A binder to this site on peptide methionine sulfoxide reductase MsrB faced two kinds of chemistry. Part of the surface was helical and largely apolar, while the neighbouring loops and strands mixed aromatic rings with charges and exposed backbone. Covering nonpolar groups releases water favourably, but burying polar ones is costly unless they find new partners.

Target sequence: MINRRYFILGGGALSVAYAVGLLPALFSRSAMAESFAVNYTAEQWRQRLSASQYAVLREEGTEPPYSSPLNDEHRDGQFSCAGCQQALFSSHTKFDSHTGWPSFWQPLEQAVATRKDRTLGMVREEVHCSRCGGHLGHVFDDGPQPTGLRYCMNGIAMLFTPSSA

Starting sequence of the 79-residue helical minibinder: DERRHRRQMRQLQRILKRAERVEERLGPDDDSPLGRAARALIQAIWAVQMQKSSDLSGPIEAAEEAVEELEEAAEEAQQ

The two are predicted to dock like this:
Amino acid sequence: MINRRYFILGGGALSVAYAVGLLPALFSRSAMAESFAVNYTAEQWRQRLSASQYAVLREEGTEPPYSSPLNDEHRDGQFSCAGCQQALFSSHTKFDSHTGWPSFWQPLEQAVATRKDRTLGMVREEVHCSRCGGHLGHVFDDGPQPTGLRYCMNGIAMLFTPSSA
Amino acid sequence: DERRHRRQMRQLQRILKRAERVEERLGPDDDSPLGRAARALIQAIWAVQMQKSSDLSGPIEAAEEAVEELEEAAEEAQQ
């Protein structure tokens, strides 16, 4: 029953939506609903965010690999949510994962939350900002010491602020 | 395993190109269910490319099926 379609769009479009995991996004599956300190309407988010930022932060999109200048950002500083400006990562946890996305081995305390999702048959752990719920990316267990974690983040979802010299 | 991963990434890249051609034919701003499905598939393939050293056979098979369905639906919509 859970893997059945809930509505009819057009045969091909619905099949693709199922395959890419869009159907779970069409209904809630949380035993406990998350609440966030920052809540805007979709229209308010569109006024605050670029189209590219909105597609990632609010619609759970993924940016192209190697598209963000944050891949090459090596200065000391802080990465914050582009939606609500909450601090997310210190540059001290940033590393080159060779994936084409900015990667970190540890977030700032309580800065992010996770949930499971499924994409093309792969179960993964989605990462979002704990303050506004904006989608950031995914976390994997193939990262470096000390945590063994790789927080693989969309650069467009973040802003970088260099440390003052 | 690096050789297999590189081959699978090339397979994913080819599937991605097919999905991008469908998106291009529909128009990048197409808000129909088919247009949204094309963009969603493209983004899902990028998300799979986030994997570093996993066997991607399953995701590749799913992506291949999805792009075939997408192409078929796009052909029907243009007739």

All structures were predicted, and every statement about binding rests on scoring those modelled interfaces rather than on measurement. Each mutant was made from, and compared with, the best design up to that point, called the working design. Swaps always refer to binder residues.

## Mutant 1: position 46

Trp46→Tyr, in the binder's second helix, was predicted to strengthen binding. Both rings lay against the target loop formed by Thr62, Glu63, Pro64 and Pro65. Aromatic faces generally stack well on proline, and the smaller ring may have fitted this loop more comfortably, although the unchanged contacts did not show why. Tyr46 entered the working design.

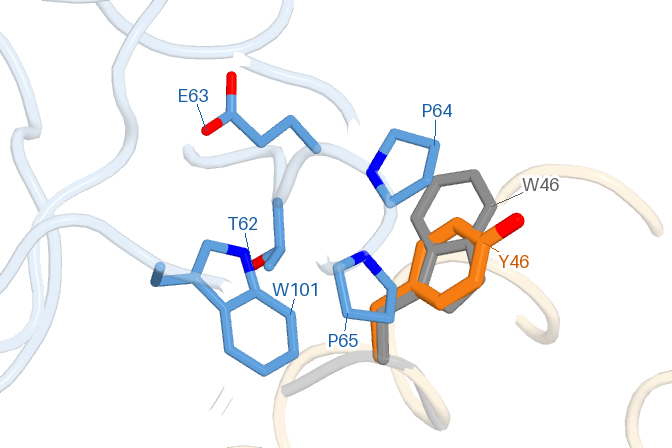
Trp46→Tyr beside target Thr62, Glu63, Pro64, Pro65 and Trp101, with the old side chain gray, the new one orange and target residues blue. Dashes in these pictures mark polar contacts in a single prediction; the text goes by what most predictions agree on, which may be fewer bonds.

## Mutant 2: position 51

With Gln51→Trp, in the loop after the second helix, predicted affinity was lower. Glutamine had rested against target Met122 and Phe140. Tryptophan kept both and also reached Arg124, while binder Gln43 gained a hydrogen bond to the backbone of target Thr62. These additions did not explain the decline; perhaps the rigid indole was too bulky here.

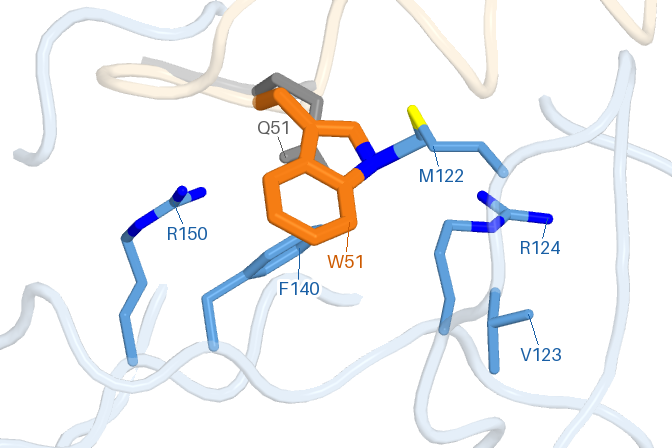
Gln51→Trp near target Met122, Arg124, Phe140 and Arg150, with the old binder laid onto the new pose.

## Mutant 3: positions 50 and 52

Met50→Asn/Lys52→Glu was far inferior by the score. The mutant could not be placed reliably on the target, so only the old contacts were informative. Met50 had nestled among target Trp101, Phe140 and Cys152, its backbone hydrogen-bonded to Arg150. Lys52 had bonded to the backbone of target Ser97 and lain near Thr99, Asp142 and the like-charged Arg150.

Short, polar asparagine was probably a poor substitute for methionine among those rings. Glutamate might have attracted Arg150, but could also have repelled Asp142 and could not donate lysine's hydrogen bond. Either swap, or both, may have been responsible.

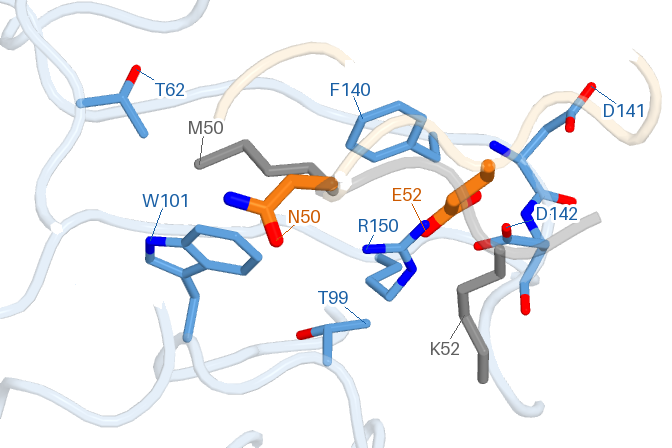
Met50→Asn/Lys52→Glu laid onto the earlier design's pose, near target Thr99, Trp101, Phe140, Asp142 and Arg150.

## Mutant 4: position 54

The loop swap Ser54→Tyr was predicted to be harmful. Neither side chain made lasting contact with the target, so the interface offered no explanation. An effect on the shape of the binder's own loop was one possibility.

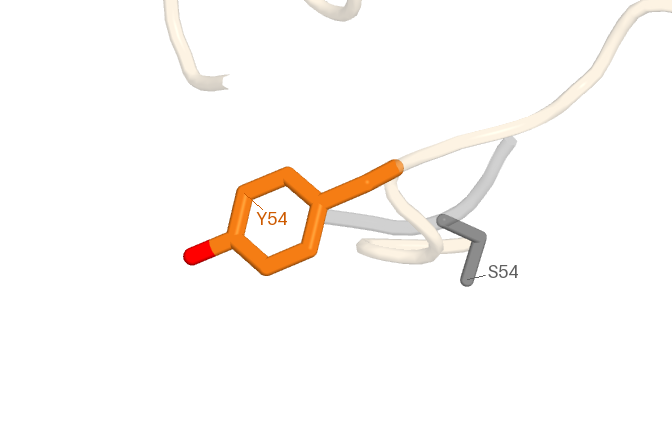
Ser54→Tyr, with the old binder laid onto the new pose and no target residue near enough to draw.

## Mutant 5: positions 51 and 77

Predicted affinity was higher for Gln51→Asp/Ala77→Leu. Aspartate touched target Met122 and Phe140, as glutamine had. Position 77, late in the third helix, had no persistent target partner before or after. The contacts therefore left the gain unexplained, and neither swap could be credited alone. Both joined Tyr46 in the working design.

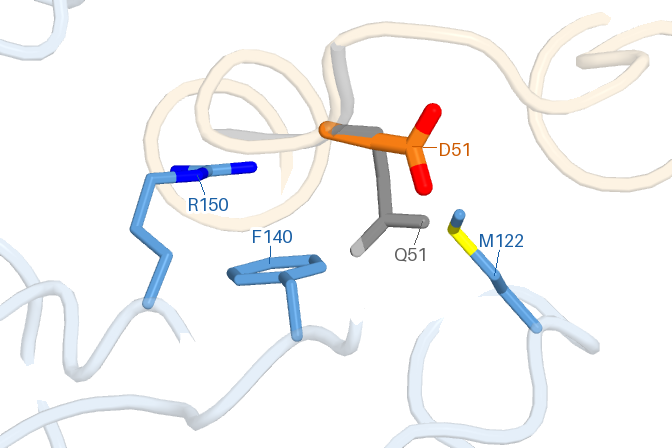
Gln51→Asp near target Met122, Phe140 and Arg150, with the old binder laid onto the new pose.

## Mutant 6: positions 43 and 46

Gln43→Leu/Tyr46→His, both in the second helix, was predicted to weaken binding greatly. Leucine stayed against target Gly61, but its side chain could not form hydrogen bonds. His46 bonded to the backbone of target Thr62 and kept Glu63 and Pro64, yet no longer reached Pro65. Elsewhere, binder Met50 met target Thr62, and binder Ala66 met target Val16. Poorer coverage of the prolines, or an apolar group beside exposed backbone, could have outweighed these gains.

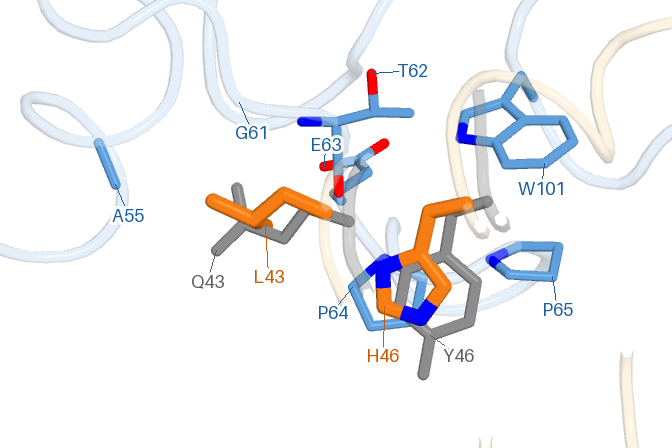
Gln43→Leu/Tyr46→His beside target Gly61, Thr62, Glu63, Pro64, Pro65 and Trp101.

## Mutant 7: positions 34 and 77

Leu34→Phe/Leu77→Arg left predicted affinity about the same. Unlike leucine, Phe34 in the second helix settled against target Gly12 and Ala13, and binder Ala66 picked up target Val16. Position 77 stayed clear of the target with either residue. Extra contact at this edge apparently added little, unless the swaps offset each other. Neither was kept.

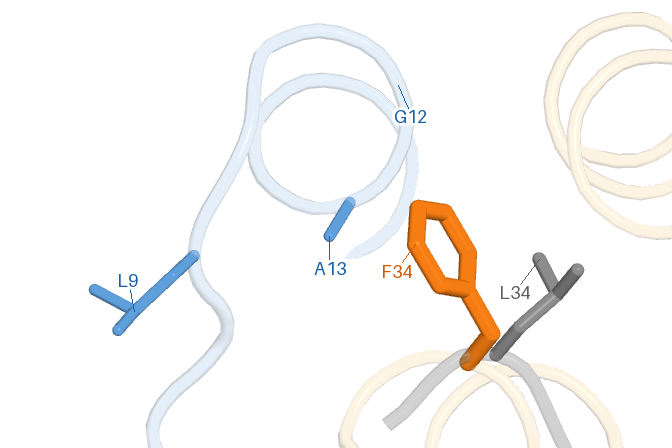
Leu34→Phe beside target Leu9, Gly12 and Ala13.

## Mutant 8: position 53

Ser53→Ala, in the binder's loop, proved inferior by the score. Serine had only grazed target Asp142, and alanine lost even that. The hydroxyl may have favoured the nearby carboxylate or steadied the loop, but so faint a contact made either explanation tentative.

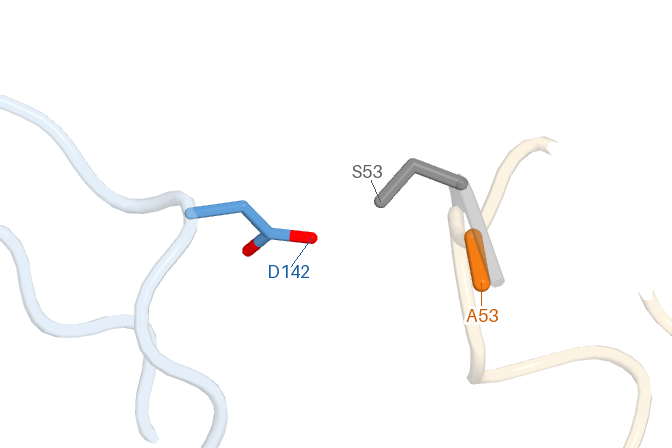
Ser53→Ala near target Asp142.

## Mutant 9: positions 43, 47 and 58

Gln43→His/Ala47→Ser/Gly58→Val was superior by the score. His43 remained against target Gly61 and added a hydrogen bond to the backbone of Thr62. Ser47 preserved alanine's contact with target Thr62 and its backbone bond to Arg124, while its hydroxyl also bonded to that arginine. In the third helix, Gly58 had brushed target Leu120, whereas valine leaned on Gly121. Binder Val48 lost contact with target Leu120.

Polar groups had thus found polar partners, and valine covered a spot left open by a target glycine. Each was a plausible contribution, though none was isolated. All three swaps passed into the working design.

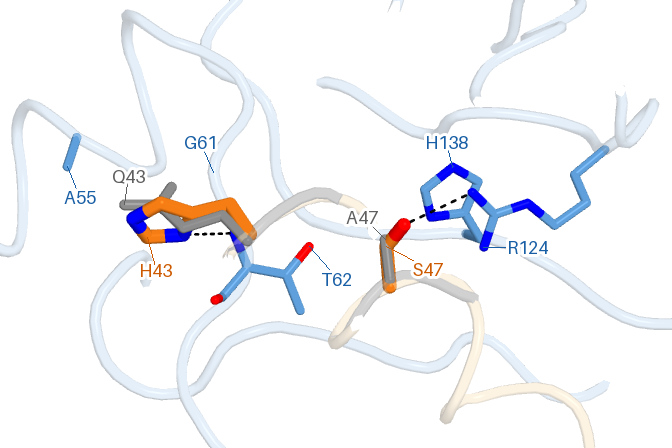
Gln43→His/Ala47→Ser near target Gly61, Thr62, Arg124 and His138.

## Mutant 10: position 69

Glu69→Tyr, in the third helix, was predicted to be harmless, with no clear benefit. Glutamate's hydrogen bond to target Ser15 gave way to ring contacts with Ile8, Ala13 and Val16, and binder Ala40 met target Val20. The apolar contact seemed to repay roughly what the lost bond cost. Glu69 stayed.

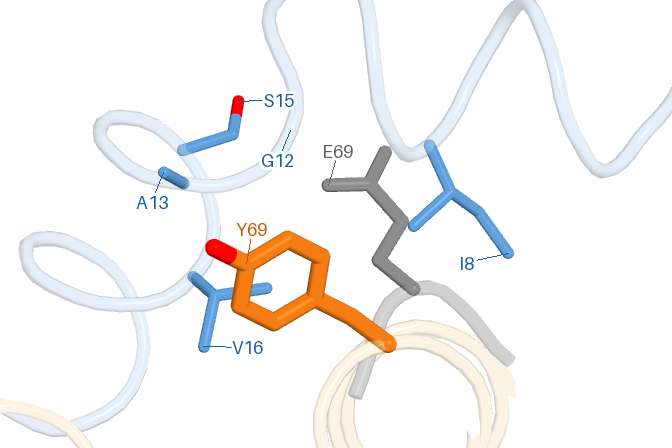
Glu69→Tyr beside target Ile8, Gly12, Ala13, Ser15 and Val16.

## Mutant 11: position 43

His43→Asn was predicted to weaken binding. Asparagine retained both the contact with target Gly61 and the bond to the Thr62 backbone. Farther away, binder Pro33 and Leu77 gained target Tyr6 and Arg5, respectively. No lost contact accounted for the result, though histidine's ring may have covered the loop better than a small amide.

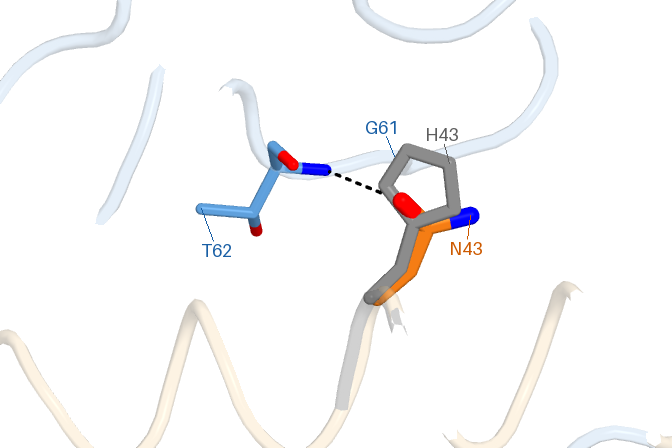
His43→Asn beside target Gly61 and Thr62.

## Mutant 12: positions 34 and 46

For Leu34→Ala/Tyr46→Phe, predicted affinity was essentially unchanged. Alanine gave up leucine's glancing contact with target Ala13, while binder Ala40 gained target Val20. Phe46 covered the same stretch as tyrosine, from target Thr62 to Pro65, suggesting that the ring mattered more than its hydroxyl. The working design was left as it was.

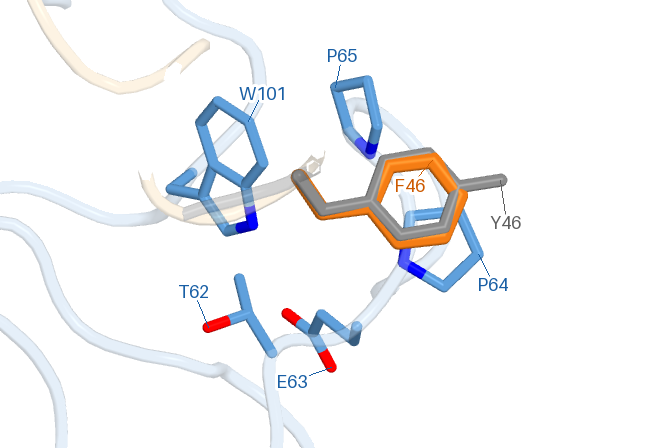
Tyr46→Phe beside target Thr62, Glu63, Pro64, Pro65 and Trp101.

## Mutant 13: position 51

Asp51→Ser was about level by the score and was not adopted. Aspartate in the working design rested on target Met122, whereas serine only skimmed Met122, Phe140 and Arg150. Binder Ala40 and Met50 gained target Val20 and Thr62, respectively. A negative charge at this loop position appeared dispensable.

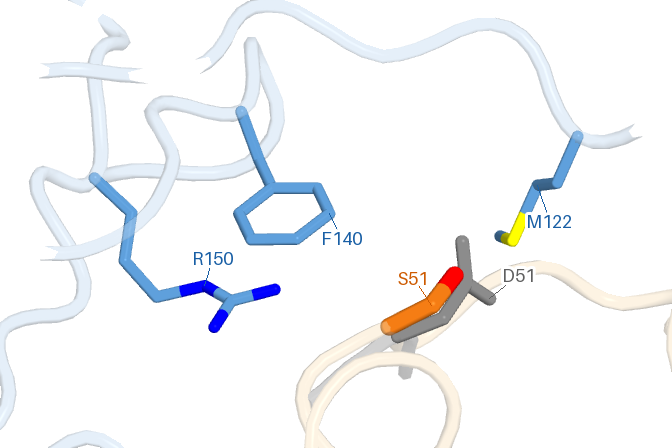
Asp51→Ser near target Met122, Phe140 and Arg150.

## Mutant 14: position 51

Asp51→Leu made little difference to predicted affinity, so aspartate remained. Leucine lay against target Phe140 instead of Met122, and binder Leu56 also lost Met122. Meanwhile, binder Ala40, Gln49 and Glu69 gained target Val20, Trp101 and Val16, respectively. Position 51 thus seemed to accept charged, polar or apolar side chains of modest size, with only tryptophan predicted to do harm.

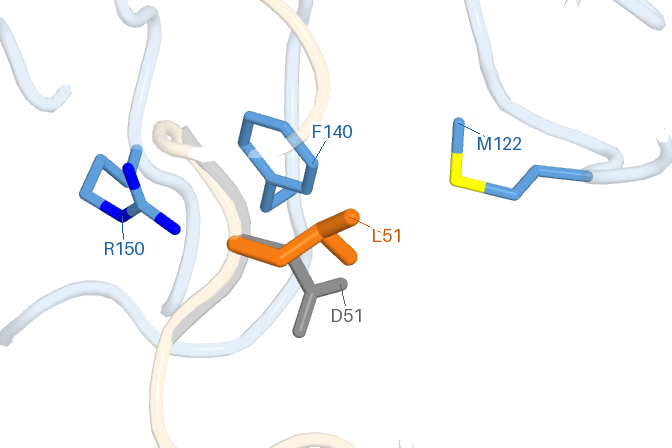
Asp51→Leu near target Met122, Phe140 and Arg150.

## Mutant 15: positions 41, 56 and 63

Predicted affinity was much lower with Leu41→Pro/Leu56→Pro/Ala63→Ser. In the second helix, Leu41 had pressed against target Val20, but proline merely grazed Val16. The loop residue at 56 lost target Met122, and position 63 in the third helix lost target Leu120. Binder Leu70 also left target Val16, and new contacts from binder Gln49 to target Trp101 and binder Met50 to target Thr62 did not compensate.

Proline lacks the backbone NH that a helix needs, so distortion may have compounded the loss of apolar contact. The cost could not be divided among the swaps.

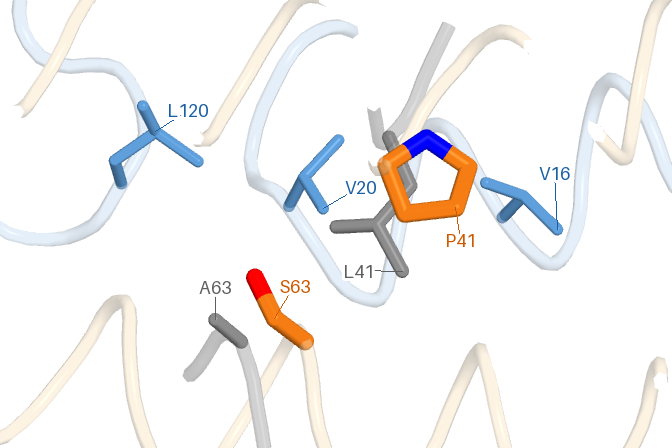
Leu41→Pro/Ala63→Ser near target Val16, Val20 and Leu120.

## What the site asked of a binder

The best design overall was mutant 9, carrying Gln43→His/Trp46→Tyr/Ala47→Ser/Gln51→Asp/Gly58→Val/Ala77→Leu. It was far superior to the start by the score, and its interface was predicted with confidence.

Final sequence: DERRHRRQMRQLQRILKRAERVEERLGPDDDSPLGRAARALIHAIYSVQMDKSSDLSVPIEAAEEAVEELEEAAEELQQ

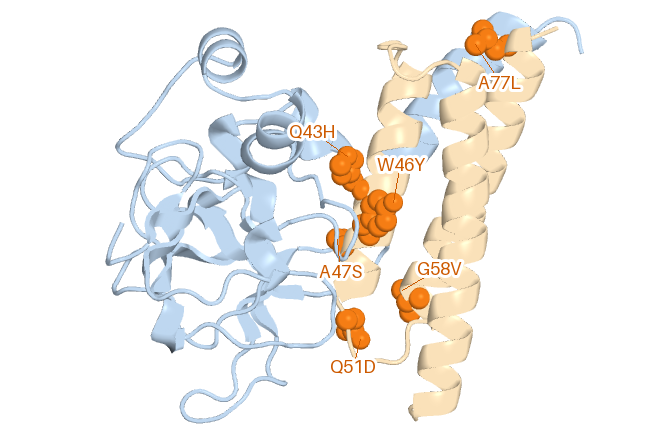
The whole final complex, with the target pale blue, the binder pale orange and side chains differing from the start as orange spheres.

The predictions favoured an apolar face, with binder Ala37, Leu41, Ala44 and Leu70 covering target Ala13, Val16 and Val20. Binder Val48, Leu56, Val58, Pro59, Ala62 and Ala63 did the same along target Leu120 to Met122. They also favoured tyrosine or phenylalanine at binder position 46 against the target's prolines, and retaining Met50 among target Trp101, Phe140 and Cys152.

Polar side chains suited places with a hydrogen-bond partner: binder His43 at the target's Thr62 backbone, Ser47 at Arg124 and Lys52 at the Ser97 backbone. Several of these preferences rested on combined swaps and remained inferences. Binder positions 34, 51, 69 and 77 appeared more forgiving.

The predictions argued against tryptophan at 51, asparagine at 43 and the tested replacements for Ser53 and Ser54. The largest predicted losses came from combinations that made Met50 polar while reversing the charge at 52, paired leucine at 43 with histidine at 46, or put proline and serine into the apolar face.